# Redesigning an antibody Fv against a FeoA domain protein

The target is a FeoA domain-containing protein from Actinomycetaceae.

Target sequence: MTATEMPLARARAGSLVELTNLHMPTTLRMQELGLRAGAHAAVAARGAFGGVVLNVAGSRLAVDRHSAQLITVRTLGDAA

Starting Fv, numbered sequentially along each chain: VH: QVQLVQSGAEVQKPGASVKVSCKASGYTFTNDEINWVRQATGQGLEWMGWMDIGDGTTGYAQKFQGRVTLTRNTSISTAYMELTSLRSEDTAVYYCATPDSSLPDTYGGKVYWGQGTLVTVSS VL: DIQLTQSPSSLSASVGDSVTITCRASQGIYNDLAWYQQRPGKVPEVLIYAASKLLSGVPSRFSGSGSGTDFTLTISSLQPEDVATYYCQKIGEDPSTFGQGTRLEIK

Every structure and binding effect here is a computed prediction, a plausible guess that has not been measured.

## Round 1: VH p.Asn31Tyr + VL p.Ser96Arg

In CDR-H1, VH Asn31 makes a backbone hydrogen bond to target Arg65 and rests against Gln69. VL Ser96, in CDR-L3, grazes target Ala48 and Phe49. As long as both changes are included, the binder is predicted to underperform the starting design, which remains the baseline.

No reliable pose emerges. Either larger side chain might crowd the interface.

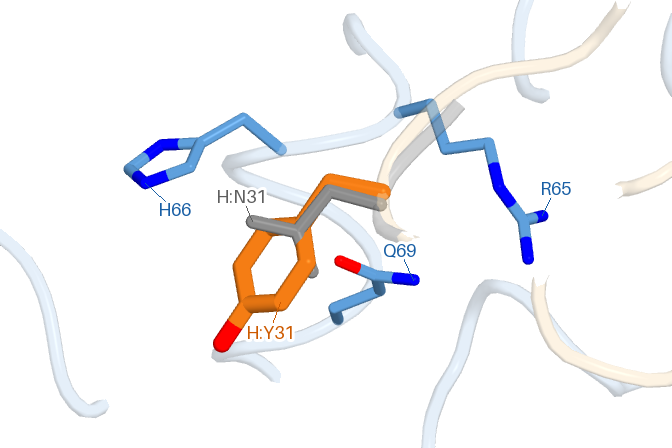
VH p.Asn31Tyr overlaid on the earlier pose, with the old side chain gray, the new one orange, and target Arg65, His66 and Gln69 blue. Throughout, dashed lines are the polar contacts of just the one model drawn; only those that persist from model to model count as bonds in the text.

## Round 2: VH p.Asn35Arg + VL p.Tyr30Trp

VH Asn35 (CDR-H1) sits against target Ala48 and Phe49, and VL Tyr30 (CDR-L1) against target Arg60. Here's my read on the pair: probably a loss in affinity.

The variant cannot be placed with confidence. A long, charged arginine may suit those nonpolar neighbors poorly, though the tryptophan could also be responsible.

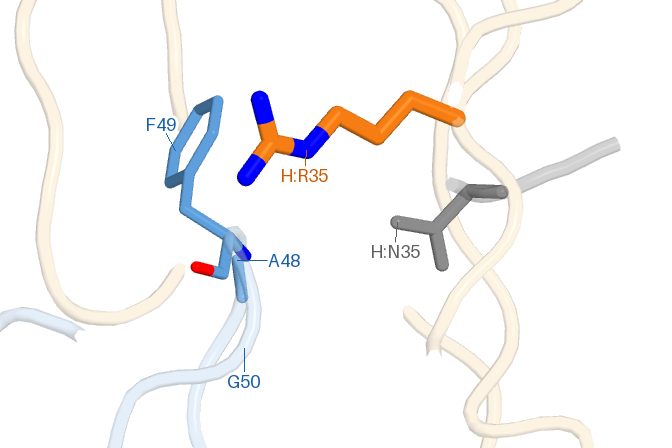
VH p.Asn35Arg beside target Ala48, Phe49 and Gly50.

## Round 3: VH p.Thr57Asp + VH p.Asp105Gly

VH Thr57 (CDR-H2) only brushes target Arg46, while VH Asp105 (CDR-H3) hydrogen-bonds through its backbone to target Asp64. The computed verdict: a gain, and both changes enter the baseline.

VH Asp57 forms a salt bridge with target Arg46. VH Gly105 keeps the backbone bond while removing a negative charge near target Asp64. Both plausibly improve the charge match, but this round cannot divide the credit.

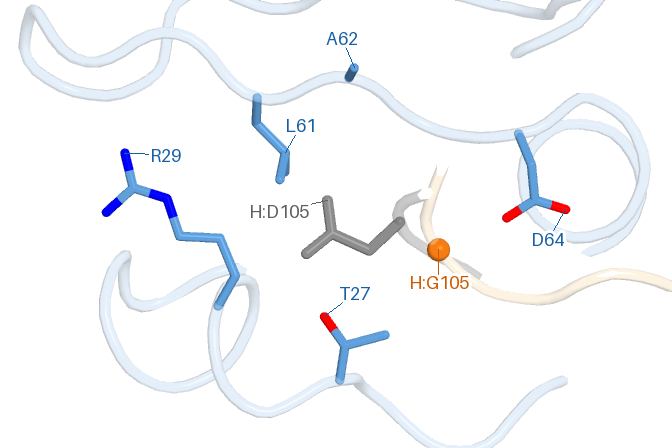
VH p.Asp105Gly with target Thr27, Arg29, Leu61, Ala62 and Asp64.

## Round 4: VH p.Thr106Val + VL p.Glu93Ile

VH Thr106 (CDR-H3) skims target Asp64, and VL Glu93 (CDR-L3) lies against target Ala45 and Val53. With these changes in place, this is likely a poorer binder than the baseline.

VH Val106 keeps the same faint contact, while VL Ile93 retains target Ala45 but loses Val53. Giving up a negative charge near target Arg46 may also matter.

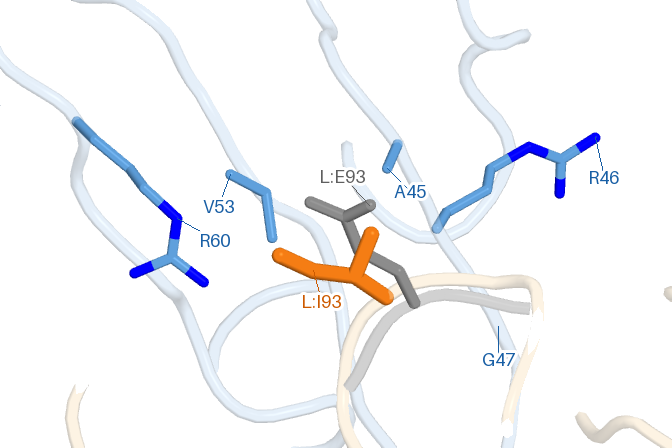
VL p.Glu93Ile with target Ala45, Arg46, Gly47, Val53 and Arg60.

## Round 5: VH p.Tyr107Gly

VH Tyr107, in CDR-H3, lies across target Gly50, Gly51 and Ala62. With glycine here, the binder is expected to bind less tightly.

The bound arrangement is uncertain. Small target residues let an aromatic ring approach closely, so removing it probably sacrifices packing and may loosen the loop.

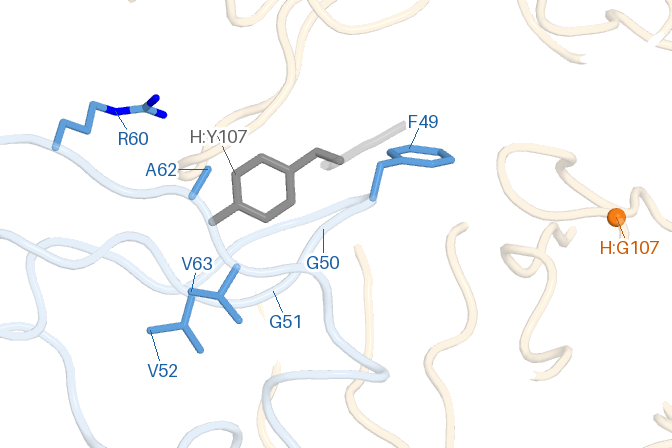
VH p.Tyr107Gly overlaid on the earlier pose, near target Phe49, Gly50, Gly51 and Ala62.

## Round 6: VH p.Pro99Gly

VH Pro99, near the start of CDR-H3, makes only glancing contact with target Phe49. All told, the glycine variant is predicted to bind far more weakly.

It yields no dependable pose, and so small a contact hardly explains the loss. Proline restricts the backbone whereas glycine frees it, so this residue may hold the loop in shape.

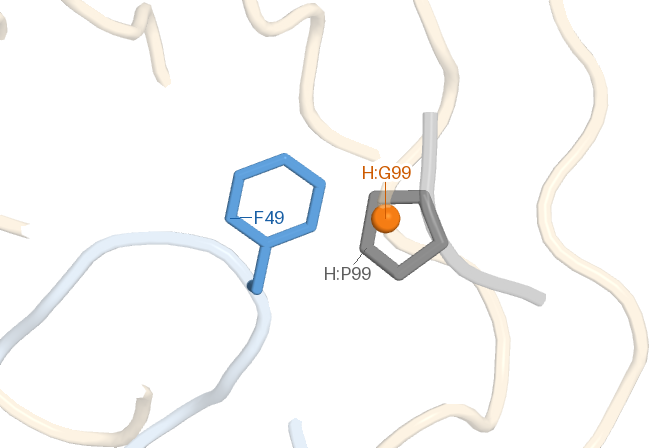
VH p.Pro99Gly overlaid on the earlier pose beside target Phe49.

## Round 7: VH p.Asp55Gly + VH p.Pro104Tyr

VH Asp55 (CDR-H2) forms a salt bridge with target Arg46, and VH Pro104 (CDR-H3) just reaches target Asp64. As long as the two changes come together, the binder is predicted to track the baseline closely. Neither is kept.

VH Gly55 loses the bridge and only grazes target Arg10, while VH Tyr104 settles against target Met24, His66 and Leu70. Nearby, VH Glu33 gains a hydrogen bond, and VH Trp47 and Trp50 lose some packing. The gains and losses may simply cancel.

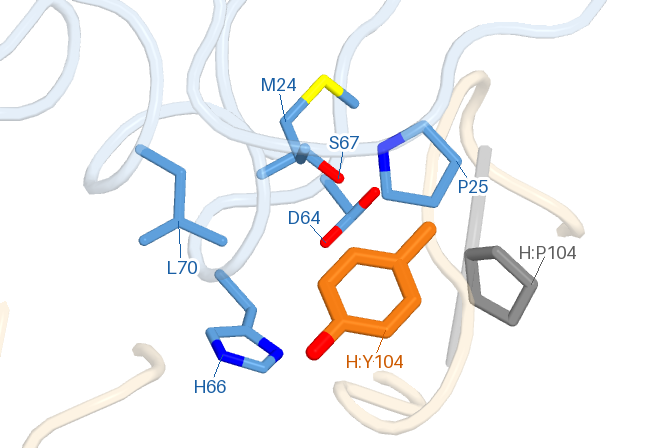
VH p.Pro104Tyr among target residues including Met24, Asp64, His66 and Leu70.

## Round 8: VH p.Glu33Thr + VH p.Asp55Arg

VH Glu33 (CDR-H1) touches target Ala48 and hydrogen-bonds to the backbone of Phe49. VH Asp55 pairs with target Arg46. My read on this combination: probably a large loss in affinity.

No convincing complex is predicted. Threonine may be too short to reach the target backbone, and arginine brings positive charge toward target Arg10 and Arg46. Either could be costly.

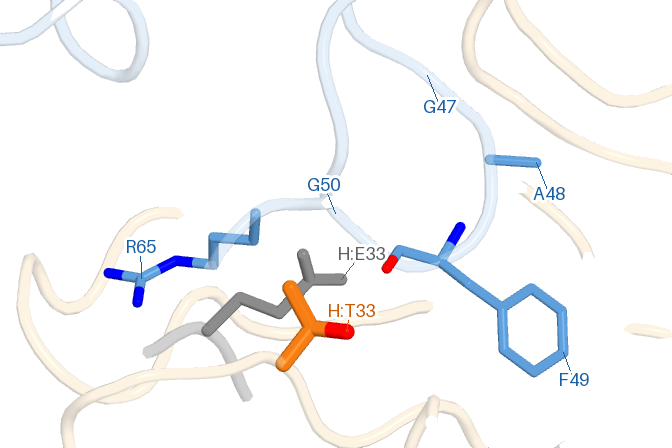
VH p.Glu33Thr with target Gly47, Ala48, Phe49, Gly50 and Arg65.

## Round 9: VH p.Ser101Asn + VL p.Asp32Ala

VH Ser101 (CDR-H3) rests on target His66, and VL Asp32 (CDR-L1) forms a salt bridge with target Arg60. The predicted verdict: a loss.

The pose is unresolved. Alanine cannot keep the salt bridge, which is a likely cause, although the larger asparagine may contribute.

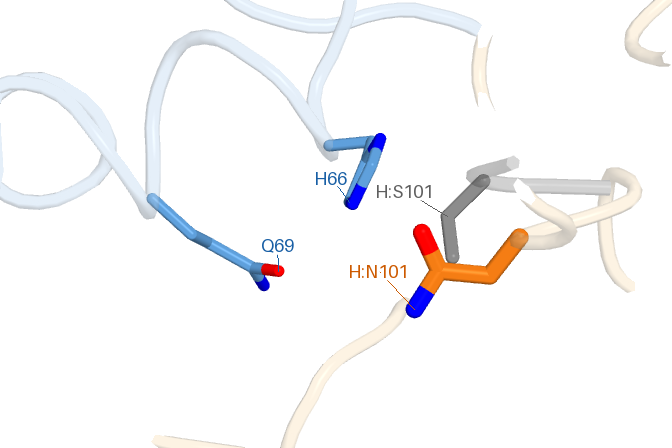
VH p.Ser101Asn overlaid on the earlier pose near target His66 and Gln69.

## Round 10: VH p.Asp55Tyr

VH Asp55, still paired with target Arg46, now changes alone. Tyrosine in this spot likely makes a far better binder, and it joins the baseline.

VH Tyr55 nestles against target Pro7, Arg10, Arg65 and Gln69, and hydrogen-bonds to Gln69. Both VH position 55 and VH Asp52 lose their bridges to target Arg46, but VH Asp57 keeps its own and adds one to target Arg10. VH Glu33 also gains a bond to the backbone of target Ala48. Broad aromatic packing seems worth more here than another acid.

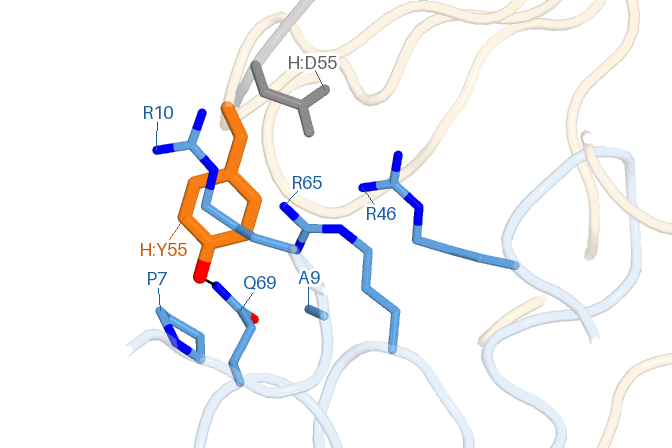
VH p.Asp55Tyr with target Pro7, Ala9, Arg10, Arg46, Arg65 and Gln69.

## Round 11: VH p.Lys110Phe

VH Lys110, in CDR-H3, has no persistent contact with the target. With phenylalanine here, the binder is expected to bind much less tightly.

There is no trustworthy pose, and direct contacts offer no explanation. Replacing a flexible, charged side chain with a hydrophobic ring might alter how the loop folds.

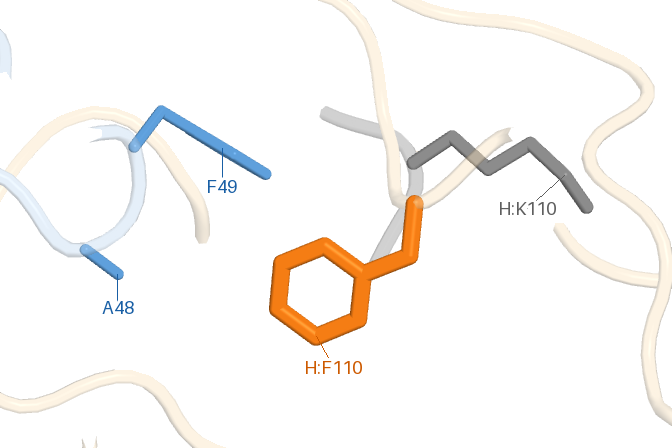
VH p.Lys110Phe with target Ala48 and Phe49.

## Round 12: VH p.Asp57Ala

VH Asp57 now bridges target Arg10 and Arg46 from CDR-H2. All told, the alanine variant binds far more weakly in the prediction.

Its placement is uncertain, but a methyl group cannot pair with either arginine. Because this change comes alone, it is good evidence that the aspartate matters in the current baseline.

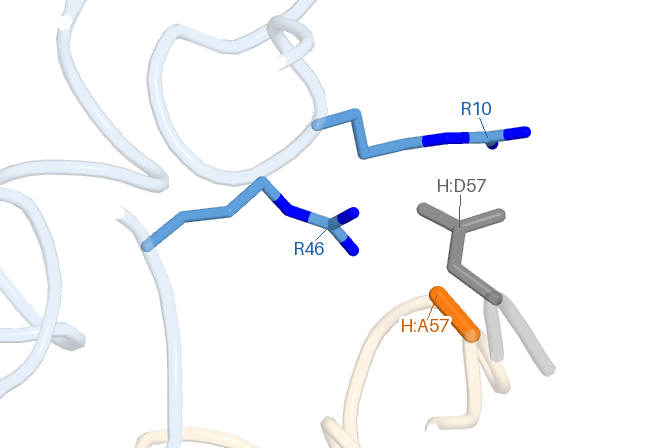
VH p.Asp57Ala beside target Arg10 and Arg46.

## Round 13: VH p.Pro104His

In the current baseline, VH Pro104 of CDR-H3 leans on target His66. As long as histidine takes its place, the binder is predicted to outbind the baseline, so the change is carried forward.

VH His104 only brushes target Thr27, Asp64 and Ser67. Elsewhere, VH Thr30 and Asn31 gain backbone hydrogen bonds to target Gln69 and His66, respectively, while VH Asn31 and Tyr55 lose contacts with target Arg65. The benefit may come from this resettling, since the histidine's own contacts explain little.

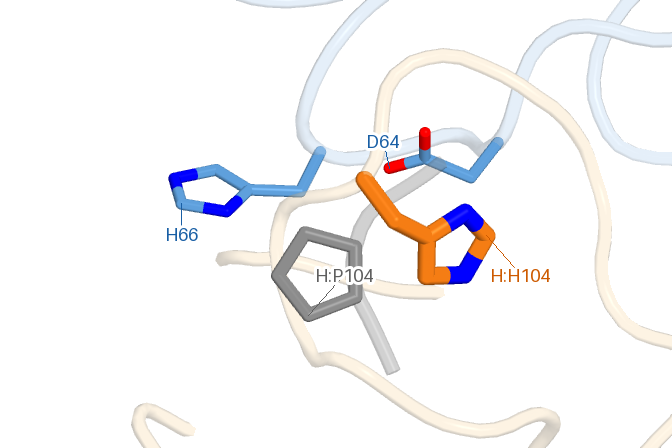
VH p.Pro104His near target Asp64 and His66.

## Round 14: VH p.Tyr107Gly + VH p.Gly108Thr

VH Tyr107 now presses against target Phe49 and Ala62 and hydrogen-bonds to the Phe49 backbone. Its CDR-H3 neighbor, VH Gly108, makes no lasting contact. Here's my read: probably a drop in affinity.

Neither new residue engages the target steadily. VH Asn35 and Trp50 also lose their packing against target Ala48, as does VH Val37 against target Phe49. Together with round 5, this suggests the tyrosine helps seat that part of the target.

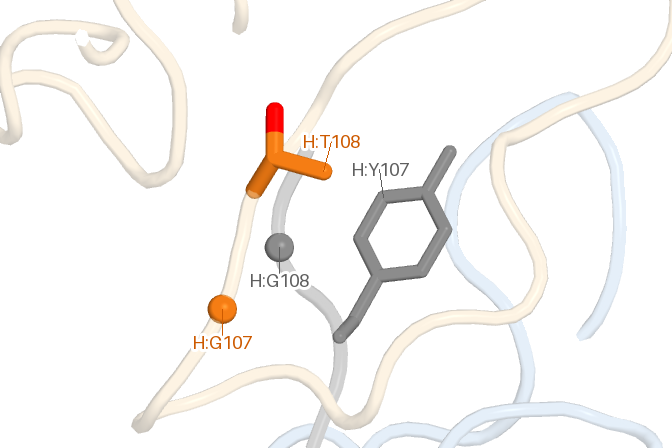
VH p.Tyr107Gly + VH p.Gly108Thr, with the old binder overlaid on the new pose.

## Round 15: VH p.Glu33Pro

From CDR-H1, VH Glu33 touches target Gly47, hydrogen-bonds to the backbones of Ala48 and Phe49, and forms a salt bridge with Arg65. The computed verdict on proline: a large loss.

The binder adopts a different pose, with VH Pro33 contacting only target Ala48. Proline cannot supply glutamate's polar bonds, and neither it nor the threonine of round 8 has the same reach or charge. The glutamate probably acts as an anchor.

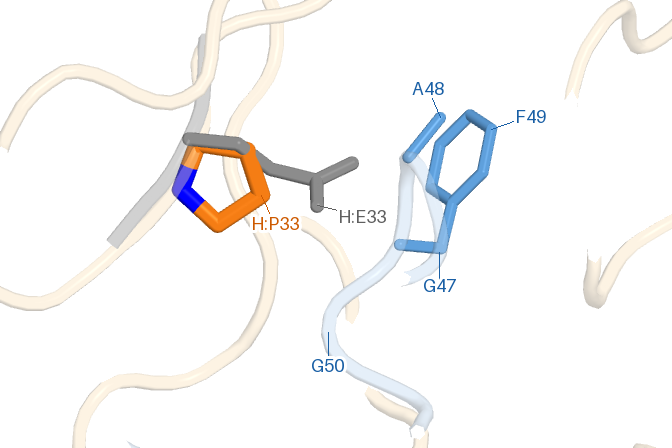
VH p.Glu33Pro with target Gly47, Ala48, Phe49 and Gly50, the old binder overlaid on the new pose.

## Round 16: VH p.Lys110Phe

This CDR-H3 change now meets a baseline carrying VH His104, where VH Lys110 still has no stable target contact. The result is likely a far poorer binder.

As in round 11, no pose is credible. An indirect effect on the loop remains possible, but the contacts leave the cause open.

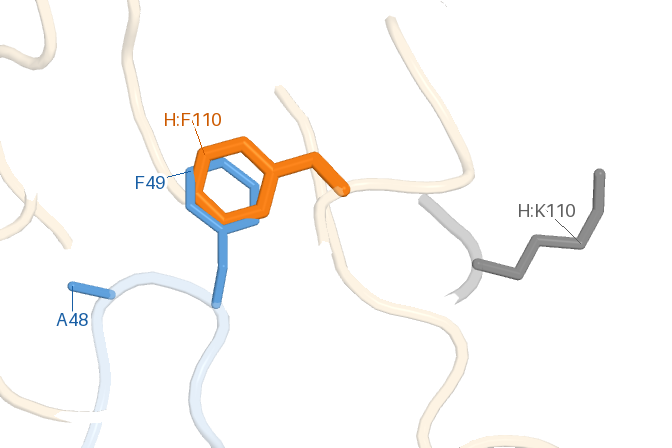
VH p.Lys110Phe overlaid on the earlier pose with target Ala48 and Phe49.

## Round 17: VH p.Asn31Asp + VH p.Tyr55Asp

VH Asn31 (CDR-H1) sits against target His66, their backbones joined by a hydrogen bond. VH Tyr55 (CDR-H2) covers target Pro7, Ala9, Arg10 and Gln69. With aspartate at both positions, the binder is expected to bind much less tightly.

The prediction settles on no clear complex. Undoing round 10 probably forfeits the aromatic packing, though the new charge at VH position 31 could add to the loss.

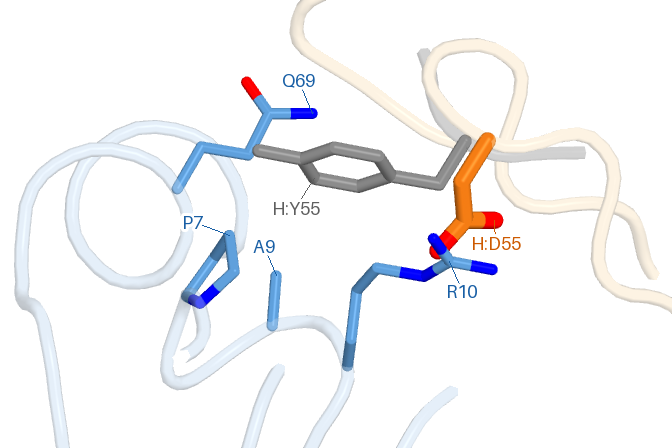
VH p.Tyr55Asp overlaid on the earlier pose with target Pro7, Ala9, Arg10 and Gln69.

## The final design

The best design is the baseline from round 13, carrying VH p.Asp55Tyr + VH p.Thr57Asp + VH p.Pro104His + VH p.Asp105Gly, with VL unchanged. It is predicted to bind far better than the starting Fv, and its interface is modelled with confidence.

Final sequence: VH: QVQLVQSGAEVQKPGASVKVSCKASGYTFTNDEINWVRQATGQGLEWMGWMDIGYGDTGYAQKFQGRVTLTRNTSISTAYMELTSLRSEDTAVYYCATPDSSLHGTYGGKVYWGQGTLVTVSS VL: DIQLTQSPSSLSASVGDSVTITCRASQGIYNDLAWYQQRPGKVPEVLIYAASKLLSGVPSRFSGSGSGTDFTLTISSLQPEDVATYYCQKIGEDPSTFGQGTRLEIK

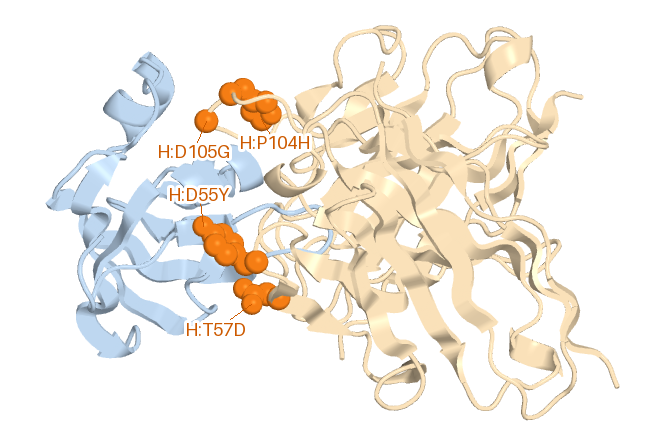
The final complex, with the target pale blue, the binder pale orange, and side chains that differ from the start as orange spheres.

## What this target wants from a binder

The predictions favor a snug pocket around the target loop from Gly47 to Gly50. Target Phe49 is surrounded by VH Asn35, Val37, Trp47, Ala97, Pro99, Tyr107 and Val111, together with VL Gln89 and Ile91. Single changes support keeping a long acidic side chain at VH 33 to bond to the loop's backbone, a rigid proline at VH 99 and a tyrosine at VH 107.

Around that pocket, they favor acids facing the target's arginines: VH Asp57 for Arg10 and Arg46, VH Glu33 and Asp52 for Arg65, VL Glu93 for Arg46, and VL Asp32 for Arg60. Placement matters, however, because at VH 55 a tyrosine lying against target Pro7, Arg10 and Gln69 is strongly preferred to aspartate. Near target Asp64, histidine is favored over proline at VH 104, and glycine suffices at VH 105, where the backbone does the bonding.

The predictions argue against glycine at VH 99 or 107, proline at VH 33, alanine at VH 57, and phenylalanine at VH 110, even though the lysine there has no steady target contact. Bulky residues at VH 31 or 35 and removal of either VL acid also look unfavorable, but that evidence comes only from paired changes.